The starting design was an 88-residue minibinder against the Eaa protein from Leclercia, whose sequence here may represent a single domain.

Target: MTTSKPMTGEQLDELMAVAVLMQRDAEADRNFPSANFAYAVQVAVMELCRTRDIVEALVAENTVLKNNVYGDSDVEHARMYLMPALFTAHHPL

Starting design: SRRRRLLRRLRRLRRLLRRRIRRRGRATLDQAVALRIIEQGVETLRRTPPSPRRLVAYGYIADLYALAFGDDPEIRRVAREALDEARA

The predicted pose of the binder on its target:
Amino acid sequence: MTTSKPMTGEQLDELMAVAVLMQRDAEADRNFPSANFAYAVQVAVMELCRTRDIVEALVAENTVLKNNVYGDSDVEHARMYLMPALFTAHHPL
Amino acid sequence: SRRRRLLRRLRRLRRLLRRRIRRRGRATLDQAVALRIIEQGVETLRRTPPSPRRLVAYGYIADLYALAFGDDPEIRRVAREALDEARA
Repeated sequence: MTTSKPMTGEQLDELMAVAVLMQRDAEADRNFPSANFAYAVQVAVMELCRTRDIVEALVAENTVLKNNVYGDSDVEHARMYLMPALFTAHHPL
Repeated sequence: SRRRRLLRRLRRLRRLLRRRIRRRGRATLDQAVALRIIEQGVETLRRTPPSPRRLVAYGYIADLYALAFGDDPEIRRVAREALDEARA
């Protein structure tokens, strides 16, 4: 069974490059809705990257805590607040 | 026109992505973002058409985000068809 994998950093870098060029080109044509769409892509890429960095840091912290002491529910509580930025990205611009 | 054909392809892609998420009952972060962006792209393209040579960015962004749905062959085919349409 094939499972979905996260987009790679290379794929996200490519998205950023395309979106930056699209925004510049759309602004030059005064097509501001397309420029806004291109900006939304850039924001989405940055938020995915930031969210991944936060999750990786918390996973690393959780591994250290498990290695040093038996489980602690405080780590689980902290994780519940990681994703508010994604829900904000769903609002219309 | 090429824009209309691209729009039809992107609407089909949007439908397939919604269906895949509904069948699975949840979406990964990447999948949720991908669907949101493709929805925004469809609406922007519908409302404010760019020149034909500017369509490639819409197709390319959609094809790249469709990778969040991995190896689903129908999604991959429709996304690639949309990119090919945007390039034509």

The binder sat on a mostly helical surface, using its second and third helices. Its I37, Y58 and I61 met a hydrophobic patch that included target M22, F37 and V41. Around this patch, binder D30 formed a salt bridge with target R52, and binder R54 paired with target D25 and D29. All structures and outcomes described here were computed, not measured, with each design judged at its predicted interface.

## Round 1: R36E/L67N

The double mutation R36E/L67N ranked far worse than the starting design. Binder R36, in helix 2, had made no consistent contact with the target, while L67, in helix 3, had rested against target Q11. The variant could not be docked with confidence, so the charge reversal and the loss of a hydrophobic side chain could not be told apart as causes.

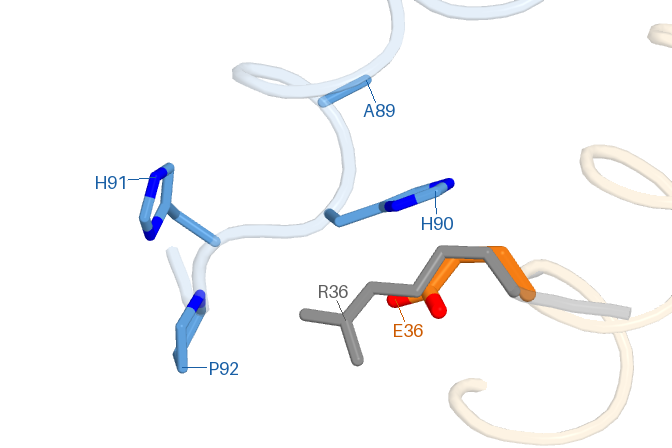
R36E overlaid on the parent's pose near target A89, H90, H91 and P92, with the old side chain in gray, the new one in orange and target residues in blue. Only one of the repeated predictions is pictured each time, with dashes for its possible hydrogen bonds; only those that persist from model to model count as bonds in the text.

## Round 2: T48V

Predicted affinity was far lower with T48V. Binder T48 lay in the loop after helix 2, against target P33, and the valine variant had no reliable placement. Valine has nearly the shape of threonine but lacks its hydroxyl, which may have supported the loop. The contacts alone did not explain so large a drop.

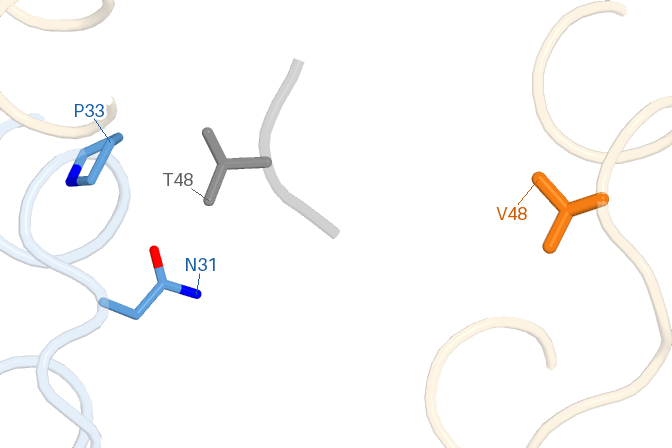
T48V overlaid on the parent's pose, with target N31 and P33.

## Round 3: L67A

L67A ranked worse than the parent. The binder's leucine had leaned on target Q11, which alanine only grazed, suggesting that this position needed a longer side chain to cover the target helix. The loss also made L67N a plausible contributor in round 1.

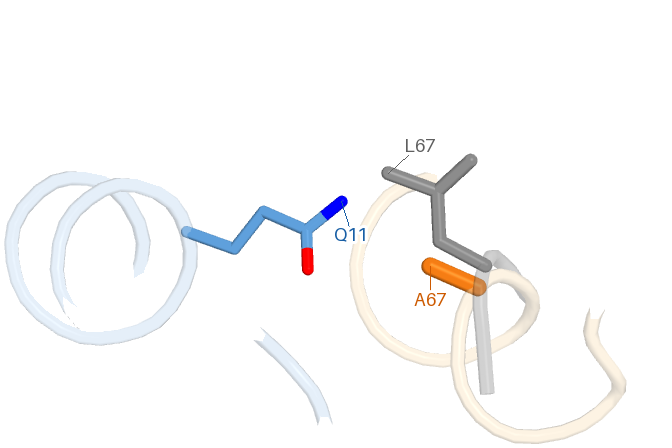
L67A beside target Q11.

## Round 4: D30Y

With D30Y, the design ranked far worse. Binder D30, in helix 2, had hydrogen-bonded to the backbone of target M7 as well as pairing with target R52. A neutral tyrosine cannot form that salt bridge, which probably mattered, although the predicted complex was too uncertain to show what the ring did instead.

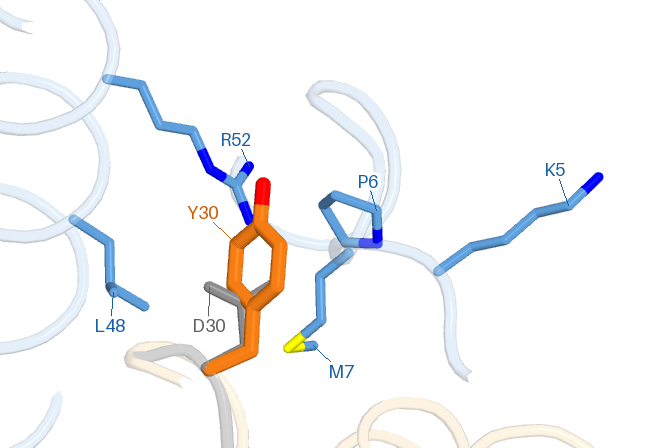
D30Y overlaid on the parent's pose, with target K5, P6, M7, L48 and R52.

## Round 5: G41A

G41A gave a far lower predicted affinity. Binder G41, in helix 2, had only brushed target F37, and no dependable binding mode emerged for the variant. Alanine usually suits a helix better than glycine, so a likely explanation was that even a methyl group crowded the target's ring.

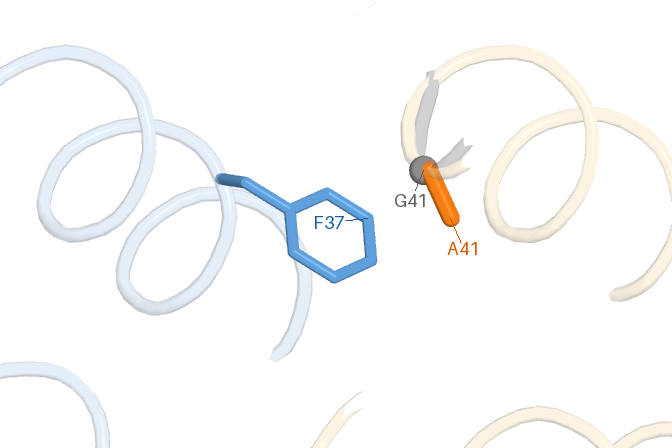
G41A overlaid on the parent's pose, next to target F37.

## Round 6: Q40Y

Q40Y ranked better and became the new parent. The glutamine in binder helix 2 had touched target F37, and tyrosine kept that contact while also reaching target A40. Its broad ring probably covered this nonpolar surface more fully than a flexible amide side chain could.

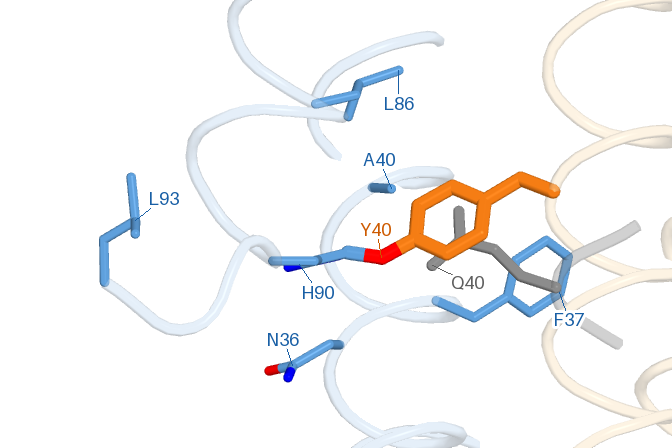
Q40Y among target N36, F37, A40, L86, H90 and L93.

## Round 7: I37F/L64I

Against the new parent, I37F/L64I ranked far worse. Binder I37 had fitted against target F37, V41 and A44, and binder L64 against target E14 and L15. Both replacements were hydrophobic, yet the variant's position on the target became uncertain. Phenylalanine may have been too bulky, or isoleucine's branch near the backbone may have fitted poorly; neither mutation was tried alone.

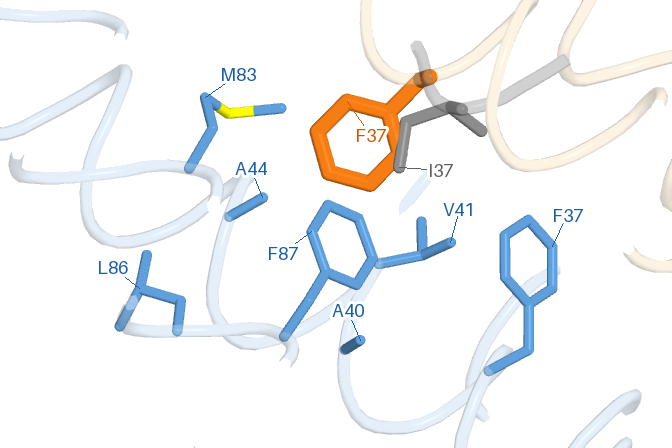
I37F with target F37, A40, V41, A44, M83, L86 and F87.

## Round 8: T44I/R47Q

Predicted affinity fell sharply with T44I/R47Q, both late in helix 2. Binder T44 had touched target P33 and F37, but isoleucine retained only P33. The faint contact between binder R47 and target P33 also faded with glutamine. Reduced coverage of this patch may explain the drop, though it could not be assigned to either mutation.

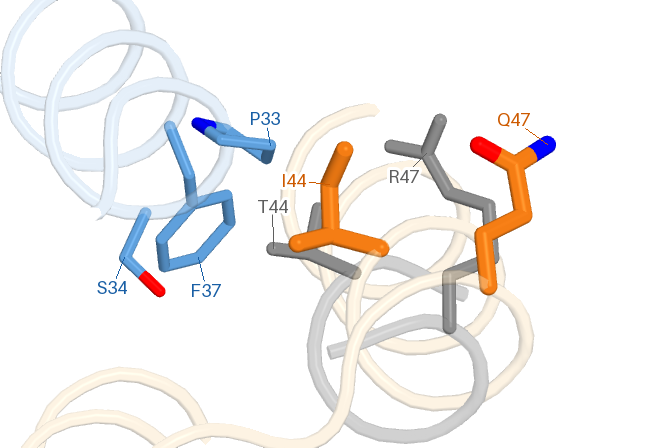
T44I/R47Q with target P33, S34 and F37.

## Round 9: L64Y

The L64Y variant ranked far below the parent. Leucine in binder helix 3 had nestled against target E14 and L15, and with tyrosine there the complex could not be modelled reliably. The long, rigid ring probably did not fit a space suited to leucine.

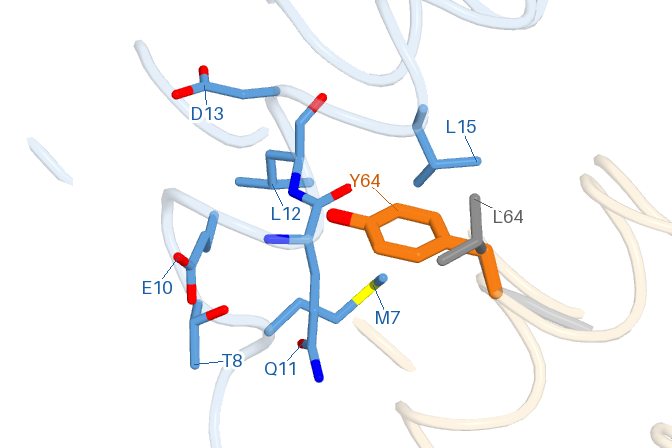
L64Y overlaid on the parent's pose, with target M7, T8, E10, Q11, L12, D13 and L15.

## Round 10: R14A/Y60R

R14A/Y60R raised predicted affinity and was carried forward alongside Q40Y. Binder position 14, in helix 1, made no lasting target contact with either side chain. At binder position 60, in helix 3, arginine replaced tyrosine's hydrogen bond to target E14 with a salt bridge and kept the contact with target V18. Binder Y65 also gained a hydrogen bond to the backbone of target V41.

Arginine suited this spot chemically, offering a charged tip to the acid and a hydrocarbon stem to the valine. That made Y60R the likelier source of the gain, but the mutations were never separated.

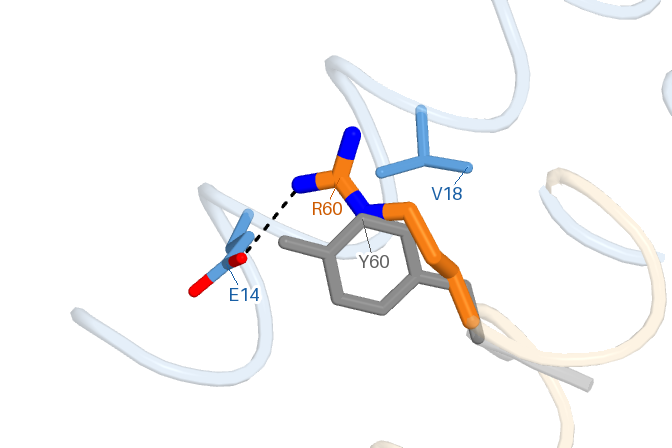
Y60R with target E14 and V18.

## Round 11: D30R

D30R ranked far worse than the updated parent. Binder D30 had lain against target M7 and L48 while holding its backbone hydrogen bond and salt bridge. Arginine kept only the L48 contact and brought a positive charge close to target R52, and the binder shifted on the target. Repulsion in place of attraction was a likely cause.

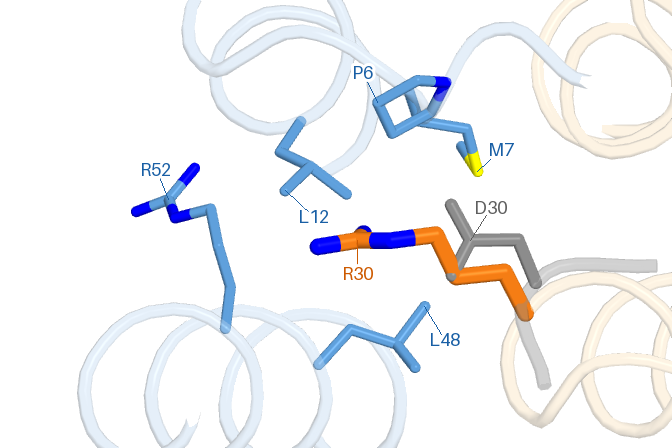
D30R with target P6, M7, L12, L48 and R52.

## Round 12: I61N

Predicted affinity was much lower for I61N. Binder I61, in helix 3, had sat in the middle of the hydrophobic patch, touching target L15, V18, F37 and V41. The variant yielded no trustworthy complex. Asparagine would fill this space less well, and its amide would find little to hydrogen-bond with among those side chains.

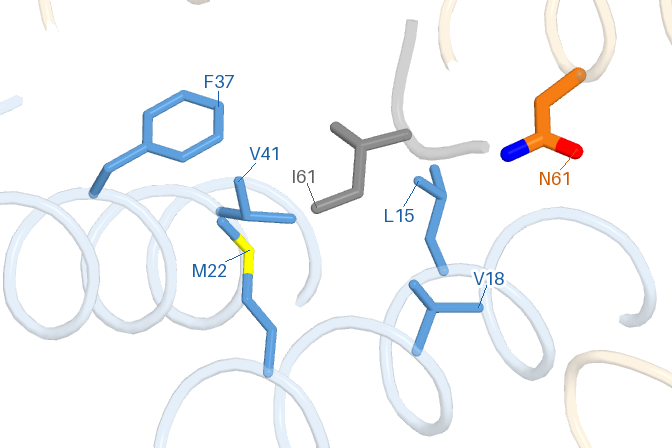
I61N overlaid on the parent's pose, with target L15, V18, M22, F37 and V41.

## Round 13: Q31Y

Q31Y ranked far worse. Binder Q31, in helix 2, had hydrogen-bonded to target S4, whereas tyrosine merely rested against it. Binder D30 also lost its packing against target M7, and binder Y65 its hydrogen bond to the target V41 backbone. A new contact between binder R54 and target A26 evidently did not compensate. The ring seemed to disturb the fit well beyond its own position.

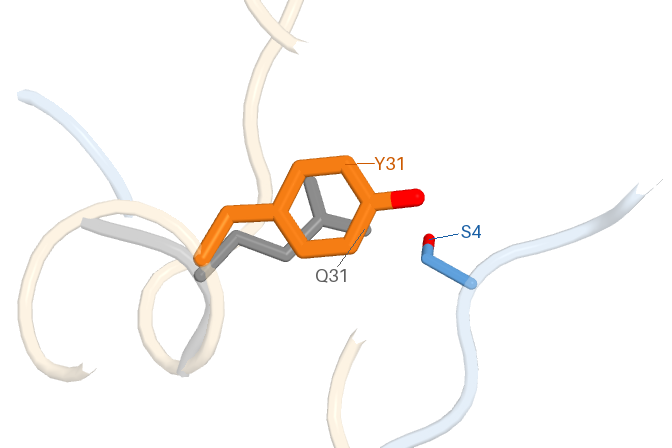
Q31Y beside target S4, with the parent binder overlaid on the variant's pose.

## Round 14: I21L

I21L left predicted affinity about the same, and the parent was kept. Neither side chain, in binder helix 1, engaged the target consistently, so this conservative swap apparently had little to affect at the interface.

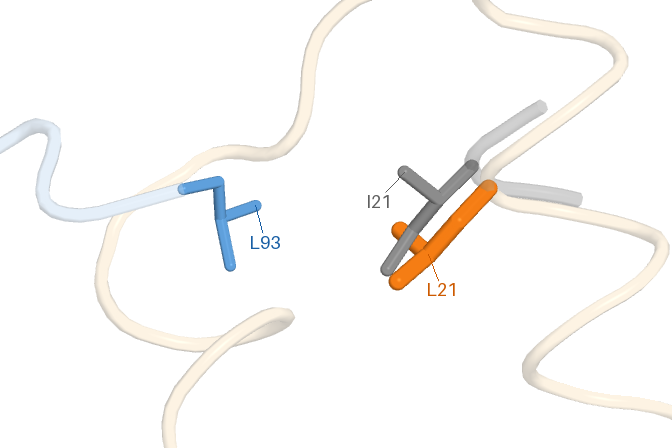
I21L with target L93.

## Round 15: R54E

The mutation R54E ranked far worse. Binder R54, in helix 3, had lain along target D25 and formed salt bridges with it and with target D29. The prediction no longer settled on a clear binding mode, plausibly because glutamate faced these acids with a charge of the same sign.

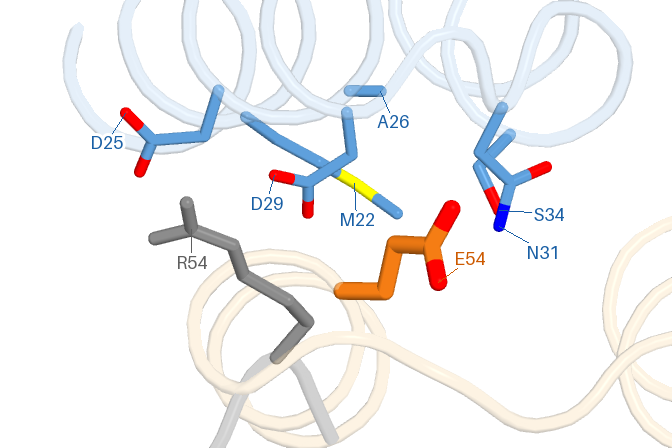
R54E overlaid on the parent's pose, with target M22, D25, A26, D29, N31 and S34.

## Round 16: D30Y

Tried again on the current parent, D30Y ranked worse, a milder loss than in round 4. This time the tyrosine could be placed, against target P6, M7 and L48, but the backbone hydrogen bond and the salt bridge to target R52 were gone. Elsewhere, binder R54 picked up target A26, and binder T48 lost target P33. Added nonpolar contact apparently could not replace aspartate's polar bonds, consistent with both earlier rounds at this position.

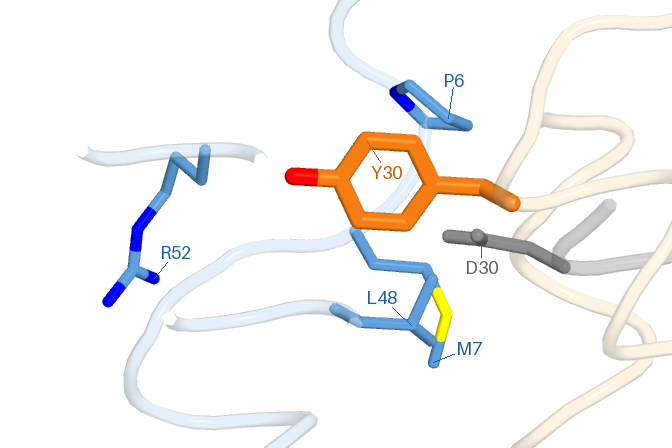
D30Y with target P6, M7, L48 and R52.

## The final design

The best design came from round 10 and carried R14A/Q40Y/Y60R. It ranked far better than the start, and its interface was predicted with confidence.

Final design: SRRRRLLRRLRRLARLLRRRIRRRGRATLDQAVALRIIEYGVETLRRTPPSPRRLVAYGRIADLYALAFGDDPEIRRVAREALDEARA

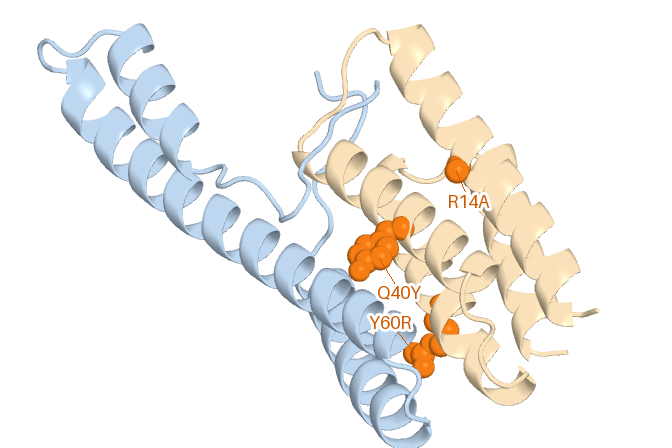
The final complex, with the target in pale blue, the binder in pale orange and the side chains that differ from the start as orange spheres.

## What the target wants

The predictions favor a closely fitted hydrophobic center. Binder I61, I37 and L64 cover a surface that includes target L15, V18, F37 and V41, though the evidence for I37 comes from a double mutation. Around target F37, they favor tyrosine at binder position 40 and glycine at 41. Binder L67 is worth keeping against target Q11, as is T48 against target P33.

At the edges, the predictions favor matched charges and hydrogen bonds: binder aspartate at 30 for target R52 and the M7 backbone, glutamine at 31 for target S4, and arginine at 54 for target D25 and D29. Arginine at binder position 60, facing target E14, is also favored, though it was only tested together with R14A.

The predictions argue against placing like charges face to face, putting a polar side chain at binder position 61, adding bulk at 41 or 64, and trading the polar bonds at 30 or 31 for an aromatic ring.